The target is an HNH nuclease, a member of a family of metal-dependent enzymes that cut nucleic acids, and the chain shown may be just one domain of it.

Target sequence: MKPDIDHDQLTTLLHYDPDTGEFTQKLRWWNRKPGDKPGGKTPQGYWYIGVGGKQYPAHRLAWFYVHKNWPNGDIDHINRNRLDNRIANLREVTRSRNLHNTSDQNPVSGHKGVYMTKEKTWEARIMVDYVDYRLGRYRNPEDAADARKFAEKLFFGS

The binder is a 76-residue minibinder with this starting sequence: MSPEQILRLARNFKRALEERNIPPKEPPDFFIAFVNYAGGQISLEELRELIVAQMPERAEEVRRLLEREIRRAERQ

In silico complex, binder last:
Amino acid sequence: MKPDIDHDQLTTLLHYDPDTGEFTQKLRWWNRKPGDKPGGKTPQGYWYIGVGGKQYPAHRLAWFYVHKNWPNGDIDHINRNRLDNRIANLREVTRSRNLHNTSDQNPVSGHKGVYMTKEKTWEARIMVDYVDYRLGRYRNPEDAADARKFAEKLFFGS
Amino acid sequence: MSPEQILRLARNFKRALEERNIPPKEPPDFFIAFVNYAGGQISLEELRELIVAQMPERAEEVRRLLEREIRRAERQ
Repeated sequence: MKPDIDHDQLTTLLHYDPDTGEFTQKLRWWNRKPGDKPGGKTPQGYWYIGVGGKQYPAHRLAWFYVHKNWPNGDIDHINRNRLDNRIANLREVTRSRNLHNTSDQNPVSGHKGVYMTKEKTWEARIMVDYVDYRLGRYRNPEDAADARKFAEKLFFGS
Repeated sequence: MSPEQILRLARNFKRALEERNIPPKEPPDFFIAFVNYAGGQISLEELRELIVAQMPERAEEVRRLLEREIRRAERQ
């Protein structure tokens, strides 16, 4: 997701400390004052920050702040702590077969990568290199799960 | 074919393409066809057509390789 703000605007509004991974307010804005810690945690464990009327993941803002370019791919947390946004703990990944597929469970189906459609059928999906592929629609979720498992074996070796 | 036979087919065919340096695959566009076949979404003939169409410059070679691997998988 590309930001609507440019780098100069970002650095005017916020300070990012690359050694702590924290953002702080530079300017008074609504009920926040200079030095306040902007943003909040999502249920998925990421920190999000509101800038310019939009919400952005803090780890992507950190990358943009330091490198002056929005990342082309996903930004990964090296130590797997999604709140640790120190620049040394961030890496750009151009392709990720497993991270996108393994982090999202579908609680409705009980099967990873299996989702109910509007038509009350079950669709299997798999993410490979940031692309979400549809693996077919099935009348029951177990068949969709079997297709997903087959795809995992084919693309990831198990 | 059984799902296990289809998996062996797909893996062996992938290896055959790699050994012959036939165009680098973008995983997974043409391998999605194998998943759809294994899941009953397309027929074997549709699988053949989808695979060969993705490598048109080497279609005859690809077709021969695919048919060989299909026959091998059917006999196991």

The site lies near the target's C-terminus, where a strand running from Tyr133 to Tyr138 adjoins a helix bearing Ala147, Phe150, Ala151, Lys153, Leu154 and Phe155. The binder meets it with two helices and a loop. All structures and changes in binding described here come from calculation, not from experiment. Each design is made from the current lead and compared with it, beginning with the starting sequence.

Ala10Arg/Phe31Trp underperforms in silico. In the lead, Ala10 of the binder's first helix rests on target Leu154, and Phe31 of its second helix covers Leu154 and Phe155. The variant has no reliable docked structure. Enlarging both side chains around the same leucine may crowd it, although either change could be responsible.

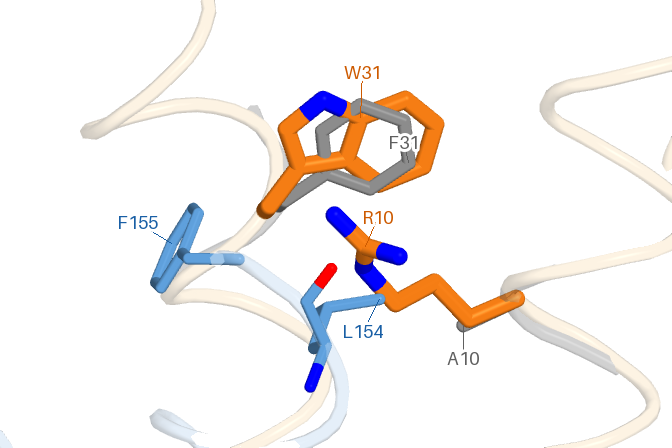
Ala10Arg/Phe31Trp is overlaid on the lead's pose beside Leu154 and Phe155, with old side chains gray, new ones orange and target residues blue. In every panel, a dashed line is a polar contact in that particular model; the text goes by what most predictions agree on, which may be fewer bonds.

With Leu7Trp/Ala10Met, the modelled interface deteriorates. Binder Leu7 normally lies against Phe150, Lys153 and Leu154 on the target helix, and Ala10 sits one turn along, also on Leu154. The new residues remain hydrophobic, yet the binder's placement becomes uncertain, suggesting that this face has little room for their combined bulk.

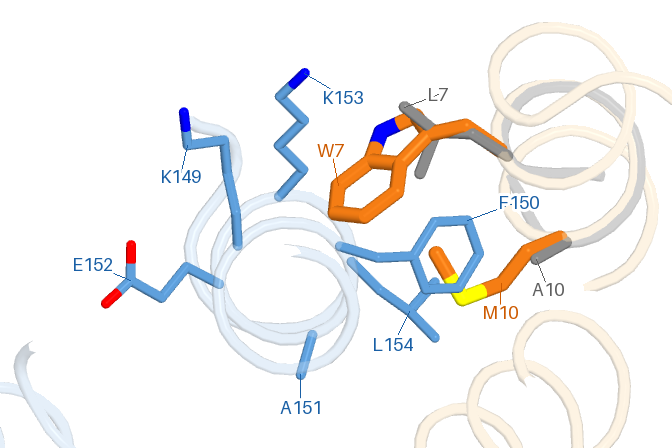
Leu7Trp/Ala10Met is overlaid on the lead's pose near target Phe150, Lys153 and Leu154.

Val35Leu/Gly39Trp is disfavored by the calculation. Val35, in the binder's second helix, nestles among target Leu135, Phe150 and Ala151, while Gly39 only grazes Tyr138. No dependable complex emerges. A longer side chain at 35 or an indole ring at 39 could hold the helix away from the target, and the pair does not reveal which matters.

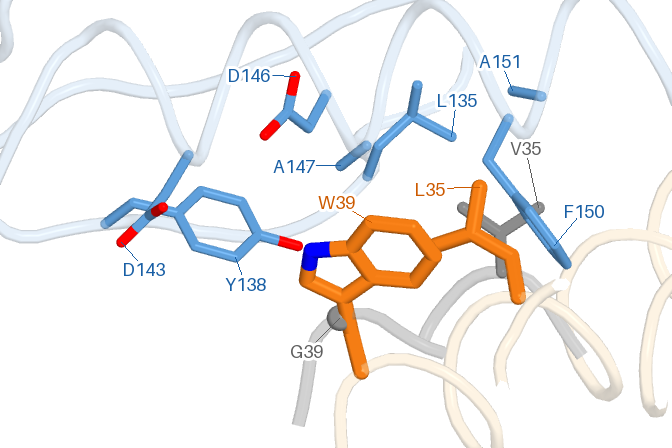
Val35Leu/Gly39Trp is shown with target Leu135, Tyr138, Phe150 and Ala151.

Leu7Ile/Ile32Thr is predicted to be harmful. Isoleucine moves the branch point of the side chain that meets target Phe150, Lys153 and Leu154. Threonine puts a smaller, polar group where binder Ile32 touches Tyr133 and Phe155. Either could loosen the nonpolar fit, but the model is too uncertain to show new contacts.

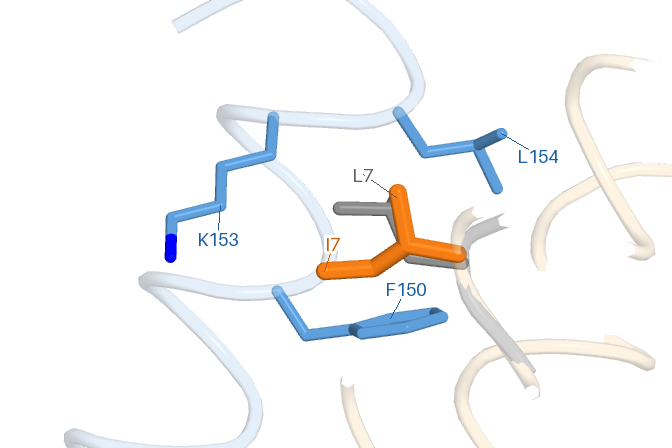
Leu7Ile is overlaid on the lead's pose with target Phe150, Lys153 and Leu154.

Gly39Asp, on its own, underperforms in silico. The glycine has only a glancing contact with target Tyr138, and the aspartate variant cannot be placed with confidence. Glycine may be valuable here for the space it leaves or the backbone angles it allows near the end of a helix, which would also fit the result with tryptophan.

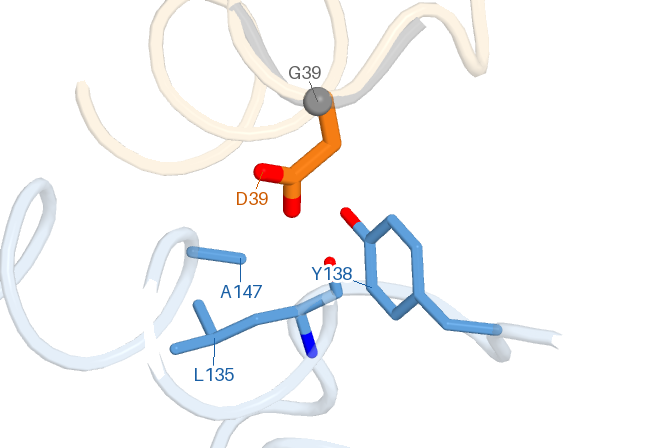
Gly39Asp is overlaid on the lead's pose near target Leu135, Tyr138 and Ala147.

The calculation disfavors Pro28Lys/Gln41Glu. Binder Pro28 sits against target Val128 and Tyr133. Gln41, in the loop after the second helix, lies on Gly136 and Tyr138 and hydrogen-bonds to the backbone of Arg137. Both become charged, and no convincing binding mode remains. The cost of stripping water from a charge at either position is a possible reason.

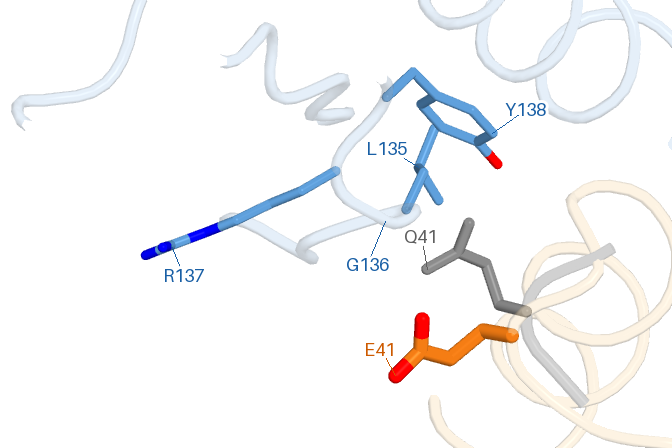
Gln41Glu is overlaid on the lead's pose along target Gly136, Arg137 and Tyr138.

Ile6Trp/Pro27Gln makes the modelled interface deteriorate. Ile6, in the binder's first helix, leans on target Phe150, whereas Pro27 has no steady partner on the target. The variant's docking is unresolved. Tryptophan may be too large beside Phe150, or losing the proline may alter the start of the second helix.

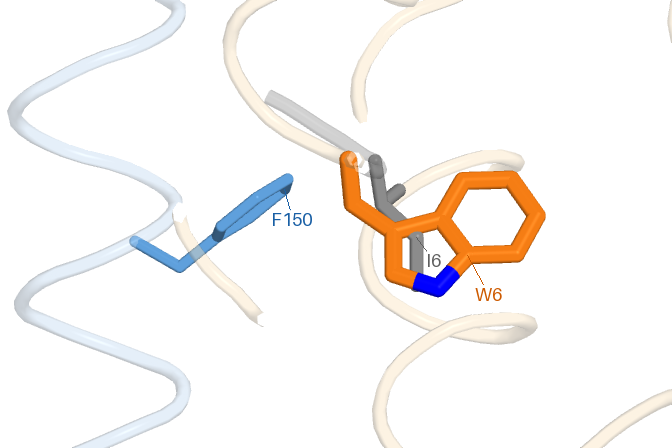
Ile6Trp is overlaid on the lead's pose next to target Phe150.

Asp29Thr/Ile32Phe is predicted to be harmless, with no clear gain. The binder shifts on the target. Phe32 keeps the contact with Tyr133 but exchanges Phe155 for Leu135, and Thr29 reaches target Pro43, where Asp29 only brushes Tyr133. Binder Pro27 also finds target Gln55, while Gln41 leaves Gly136. These gains and losses appear to cancel, and the lead stays as it is.

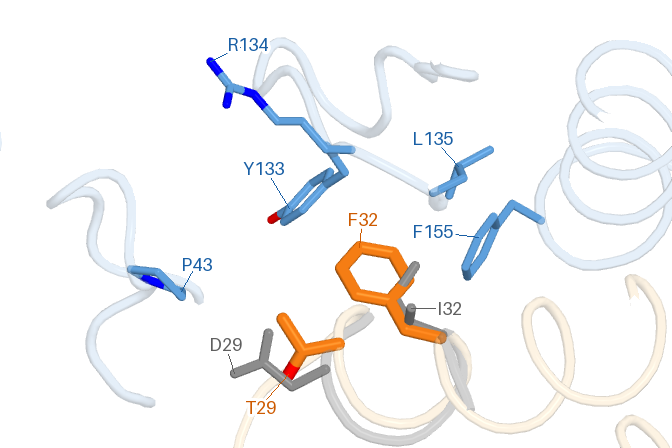
Asp29Thr/Ile32Phe is shown with target Pro43, Tyr133, Leu135 and Phe155, the earlier binder overlaid on the new pose.

Ile32Met is disfavored by the calculation. In place of the isoleucine's contacts with target Tyr133 and Phe155, there is no trustworthy pose. Methionine is similar in size and also nonpolar, but it is unbranched and flexible. Hydrophobicity alone therefore seems insufficient here, and a more rigid side chain may suit these rings better.

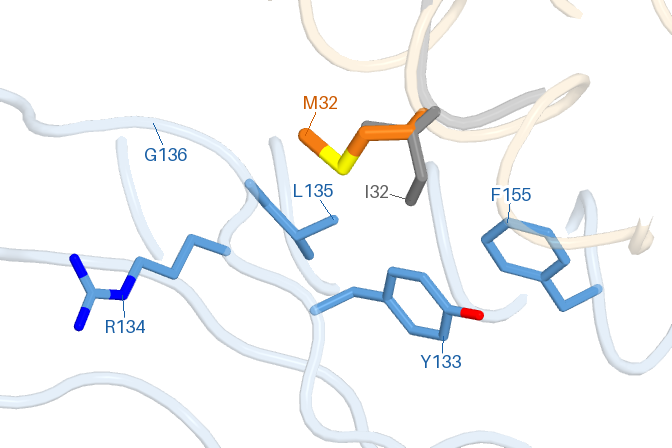
Ile32Met is overlaid on the lead's pose near target Tyr133, Leu135 and Phe155.

Pro28Asn/Ala38Pro underperforms in silico. Asparagine brings a polar amide to the position facing target Val128 and Tyr133, and proline replaces the binder alanine that touches Phe150. The complex becomes ill defined. Proline late in a helix removes a backbone hydrogen bond and is a plausible culprit, though the asparagine may contribute.

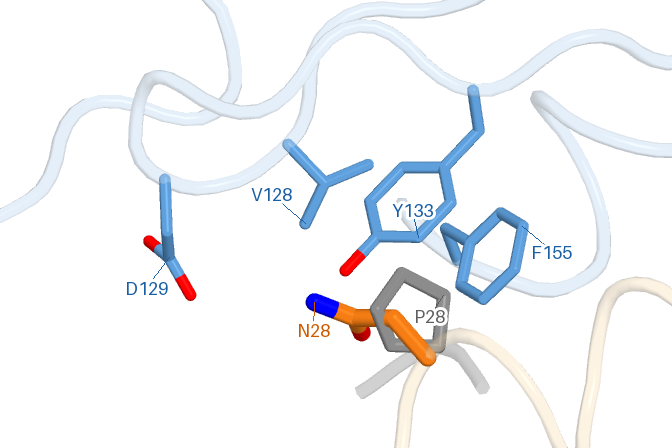
Pro28Asn is overlaid on the lead's pose with target Val128, Tyr133 and Phe155.

For Ala10Lys/Asn36Glu, the modelled interface deteriorates. Binder Ala10 abuts target Leu154, and Asn36 of the second helix skims Leu135 and Gly136. With charges at both positions, the binder finds no well-supported seat. Every longer side chain tried at 10 belongs to a poorer design, hinting at limited space, but each comes with a second change.

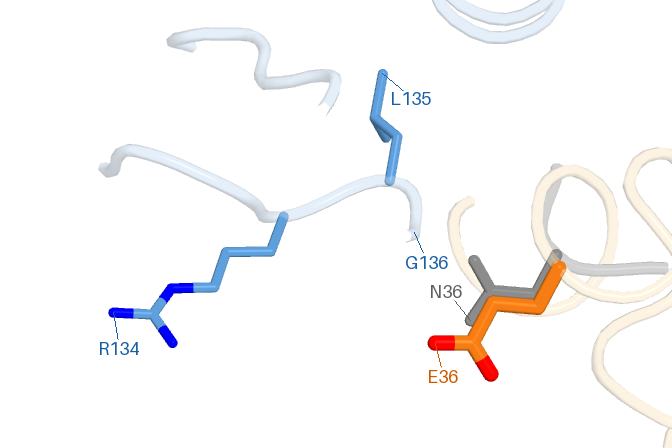
Asn36Glu is overlaid on the lead's pose beside target Arg134, Leu135 and Gly136.

Phe34Arg is predicted to be harmful. This phenylalanine in the binder's second helix makes only marginal contact with target Phe150 and Leu154, so its contacts hardly explain why the pose becomes unreliable. The ring may instead support the binder's own packing, holding neighboring interface residues in position.

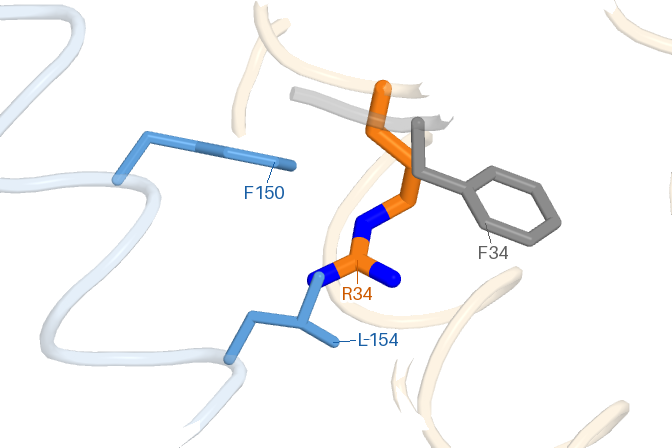
Phe34Arg is overlaid on the lead's pose near target Phe150 and Leu154.

With Gln41Leu, the modelled interface improves greatly. Leucine keeps the binder loop against target Gly136 and Tyr138 while giving up the hydrogen bond to the Arg137 backbone. Elsewhere, binder Pro3 gains contact with Phe150, and Pro27 takes over Val128 and Tyr133 from Pro28. A glycine and a tyrosine ring offer a fairly flat surface, and covering it with a nonpolar side chain is apparently worth more than the lost bond. This fits the poorer showing of the design with glutamate here. Gln41Leu is carried forward as the current lead.

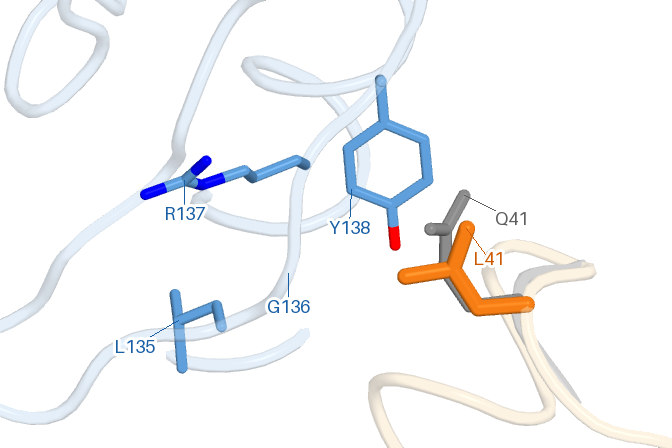
Gln41Leu is shown against target Gly136, Arg137 and Tyr138, with the earlier binder overlaid on the new pose.

Phe31Leu performs about as well as the current lead in silico. Leucine touches target Leu154 and Phe155 just as phenylalanine does, so an aromatic ring seems unnecessary at this position. Nearby, binder Pro27 loses Val128 and Phe155, and Asp29 loses Tyr133. With no net advantage, the change is not adopted at this step.

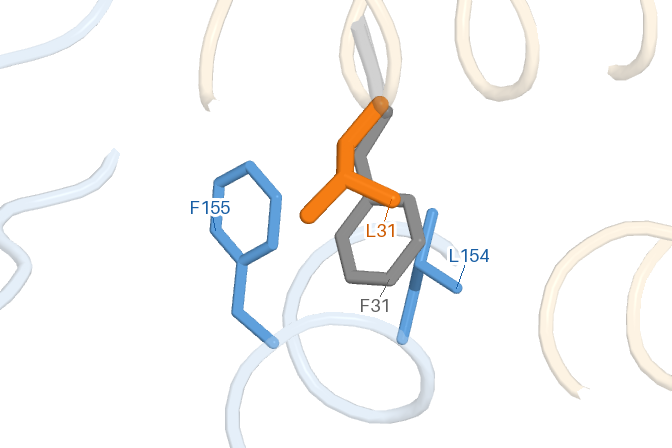
Phe31Leu is shown beside target Leu154 and Phe155, with the earlier binder overlaid on the new pose.

Phe34Leu is strongly disfavored by the calculation. The original ring scarcely reaches target Phe150 and Leu154, yet replacing it leaves no credible complex. Since both a charged and an aliphatic substitute fare poorly, the ring's size and shape probably matter, perhaps within the binder's fold.

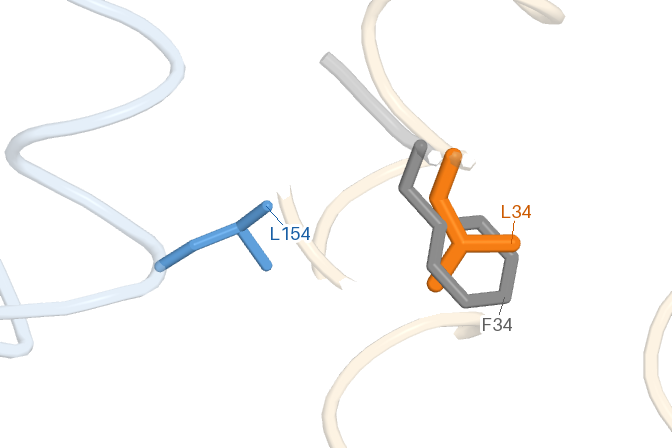
Phe34Leu is overlaid on the lead's pose near target Leu154.

Leu7Trp, this time alone, is predicted to be very harmful. The leucine's fit against target Phe150, Lys153 and Leu154 gives way to an uncertain pose. Tryptophan is thus sufficient to damage this lead without any change at 10. Together with the isoleucine design, it suggests a spot that selects for leucine's shape.

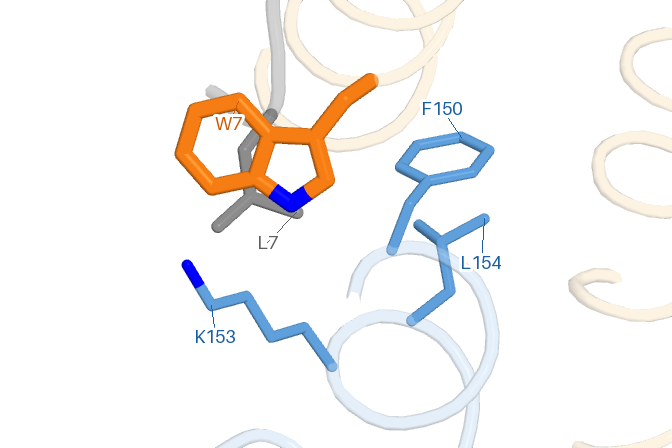
Leu7Trp is shown with target Phe150, Lys153 and Leu154.

Asp29Glu/Phe31Leu outperforms the current lead in silico. Leu31 again covers target Leu154 and Phe155, while Glu29 only brushes Tyr133, which Asp29 rests against in the lead. Binder Pro28 regains Tyr133 as Pro27 releases it and Val128, and Pro3 eases off Phe150. Because Phe31Leu alone is neutral, the gain points to glutamate, either by itself or together with leucine. The contacts give no obvious reason, though glutamate generally suits a helix better than aspartate. Both changes enter the lead.

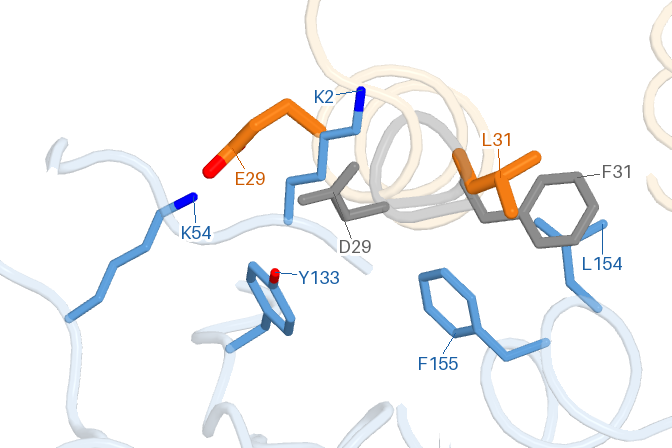
Asp29Glu/Phe31Leu is shown with target Lys2, Lys54, Tyr133, Leu154 and Phe155.

With Ile32Phe/Ala38Gly, the modelled interface deteriorates sharply. The lead has Ile32 on target Tyr133 and Phe155 and Ala38 on Phe150, whereas the variant has no secure placement. Glycine removes a contacting methyl group and tends to loosen a helix. Phenylalanine at 32 is tolerated in the earlier design with Thr29, but in a shifted pose and a different background, so neither change can be singled out.

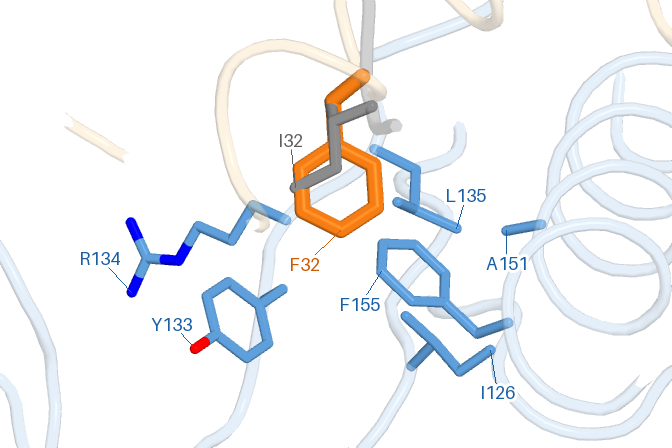
Ile32Phe is shown among target Tyr133, Leu135, Ala151 and Phe155.

Pro3Ser/Pro28Ala is favored by the calculation. At the start of the binder's first helix, serine grazes target Phe150 much as proline does. Ala28 retains the contact with Tyr133 and adds one with Phe155. A small nonpolar residue may let the second helix settle against both rings, in keeping with the poorer designs bearing lysine or asparagine there, but the two changes are not tested separately. Both are kept.

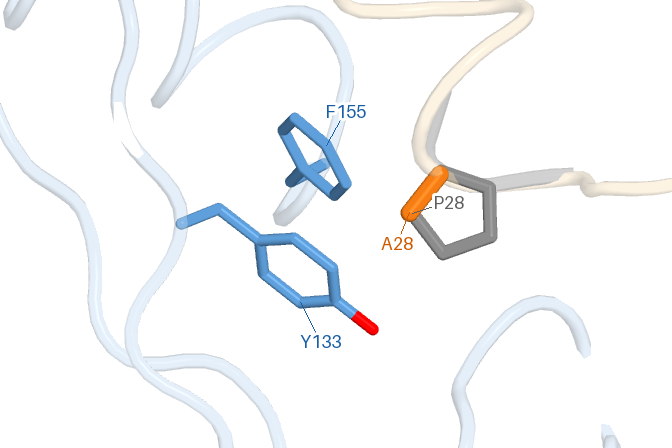
Pro28Ala is shown with target Tyr133 and Phe155, the earlier binder overlaid on the new pose.

The best design overall is therefore Pro3Ser/Pro28Ala/Asp29Glu/Phe31Leu/Gln41Leu. It far outperforms the starting binder in silico, and its interface is predicted with confidence.

Final sequence: MSSEQILRLARNFKRALEERNIPPKEPAEFLIAFVNYAGGLISLEELRELIVAQMPERAEEVRRLLEREIRRAERQ

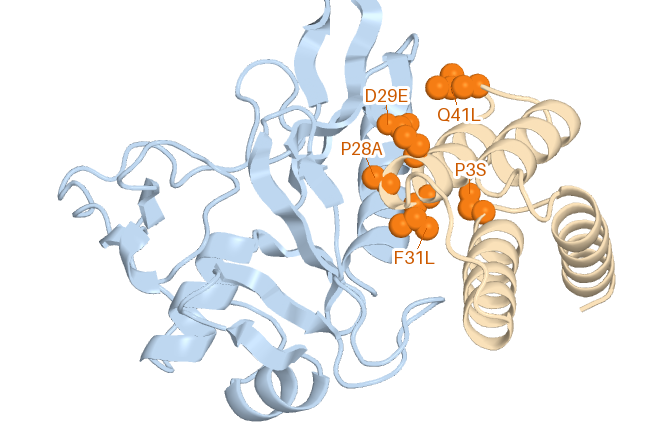
The final complex is shown with the target pale blue, the binder pale orange and the side chains that differ from the start as orange spheres.

For this target, the predictions favor a largely nonpolar face built from small and medium side chains. On the binder's first helix, Ile6, Leu7 and Ala10 cover target Phe150, Lys153 and Leu154, and Arg11, which no design alters, hydrogen-bonds to the Lys153 backbone. On the second helix, Ala28 and Ile32 meet Tyr133 and Phe155, with Ile32 also reaching Leu135. Leucine or phenylalanine at 31 covers Leu154 and Phe155, Val35 fits among Ala147, Phe150 and Ala151, and Ala38 rests on Phe150. The clearest single gain comes from leucine at loop position 41, over Gly136 and Tyr138. At the margins, the calculations favor keeping Phe34 and Gly39 and pairing Glu29 with Leu31.

Single changes argue against tryptophan at 7, methionine at 32, arginine or leucine at 34, and aspartate at 39. Paired changes warn, less conclusively, against added bulk at 6, 10 and 35, tryptophan at 31, polar or charged residues at 28, glutamate at 36 or 41, and proline or glycine at 38. Predicted binding at this site appears to depend more on a close fit than on larger side chains.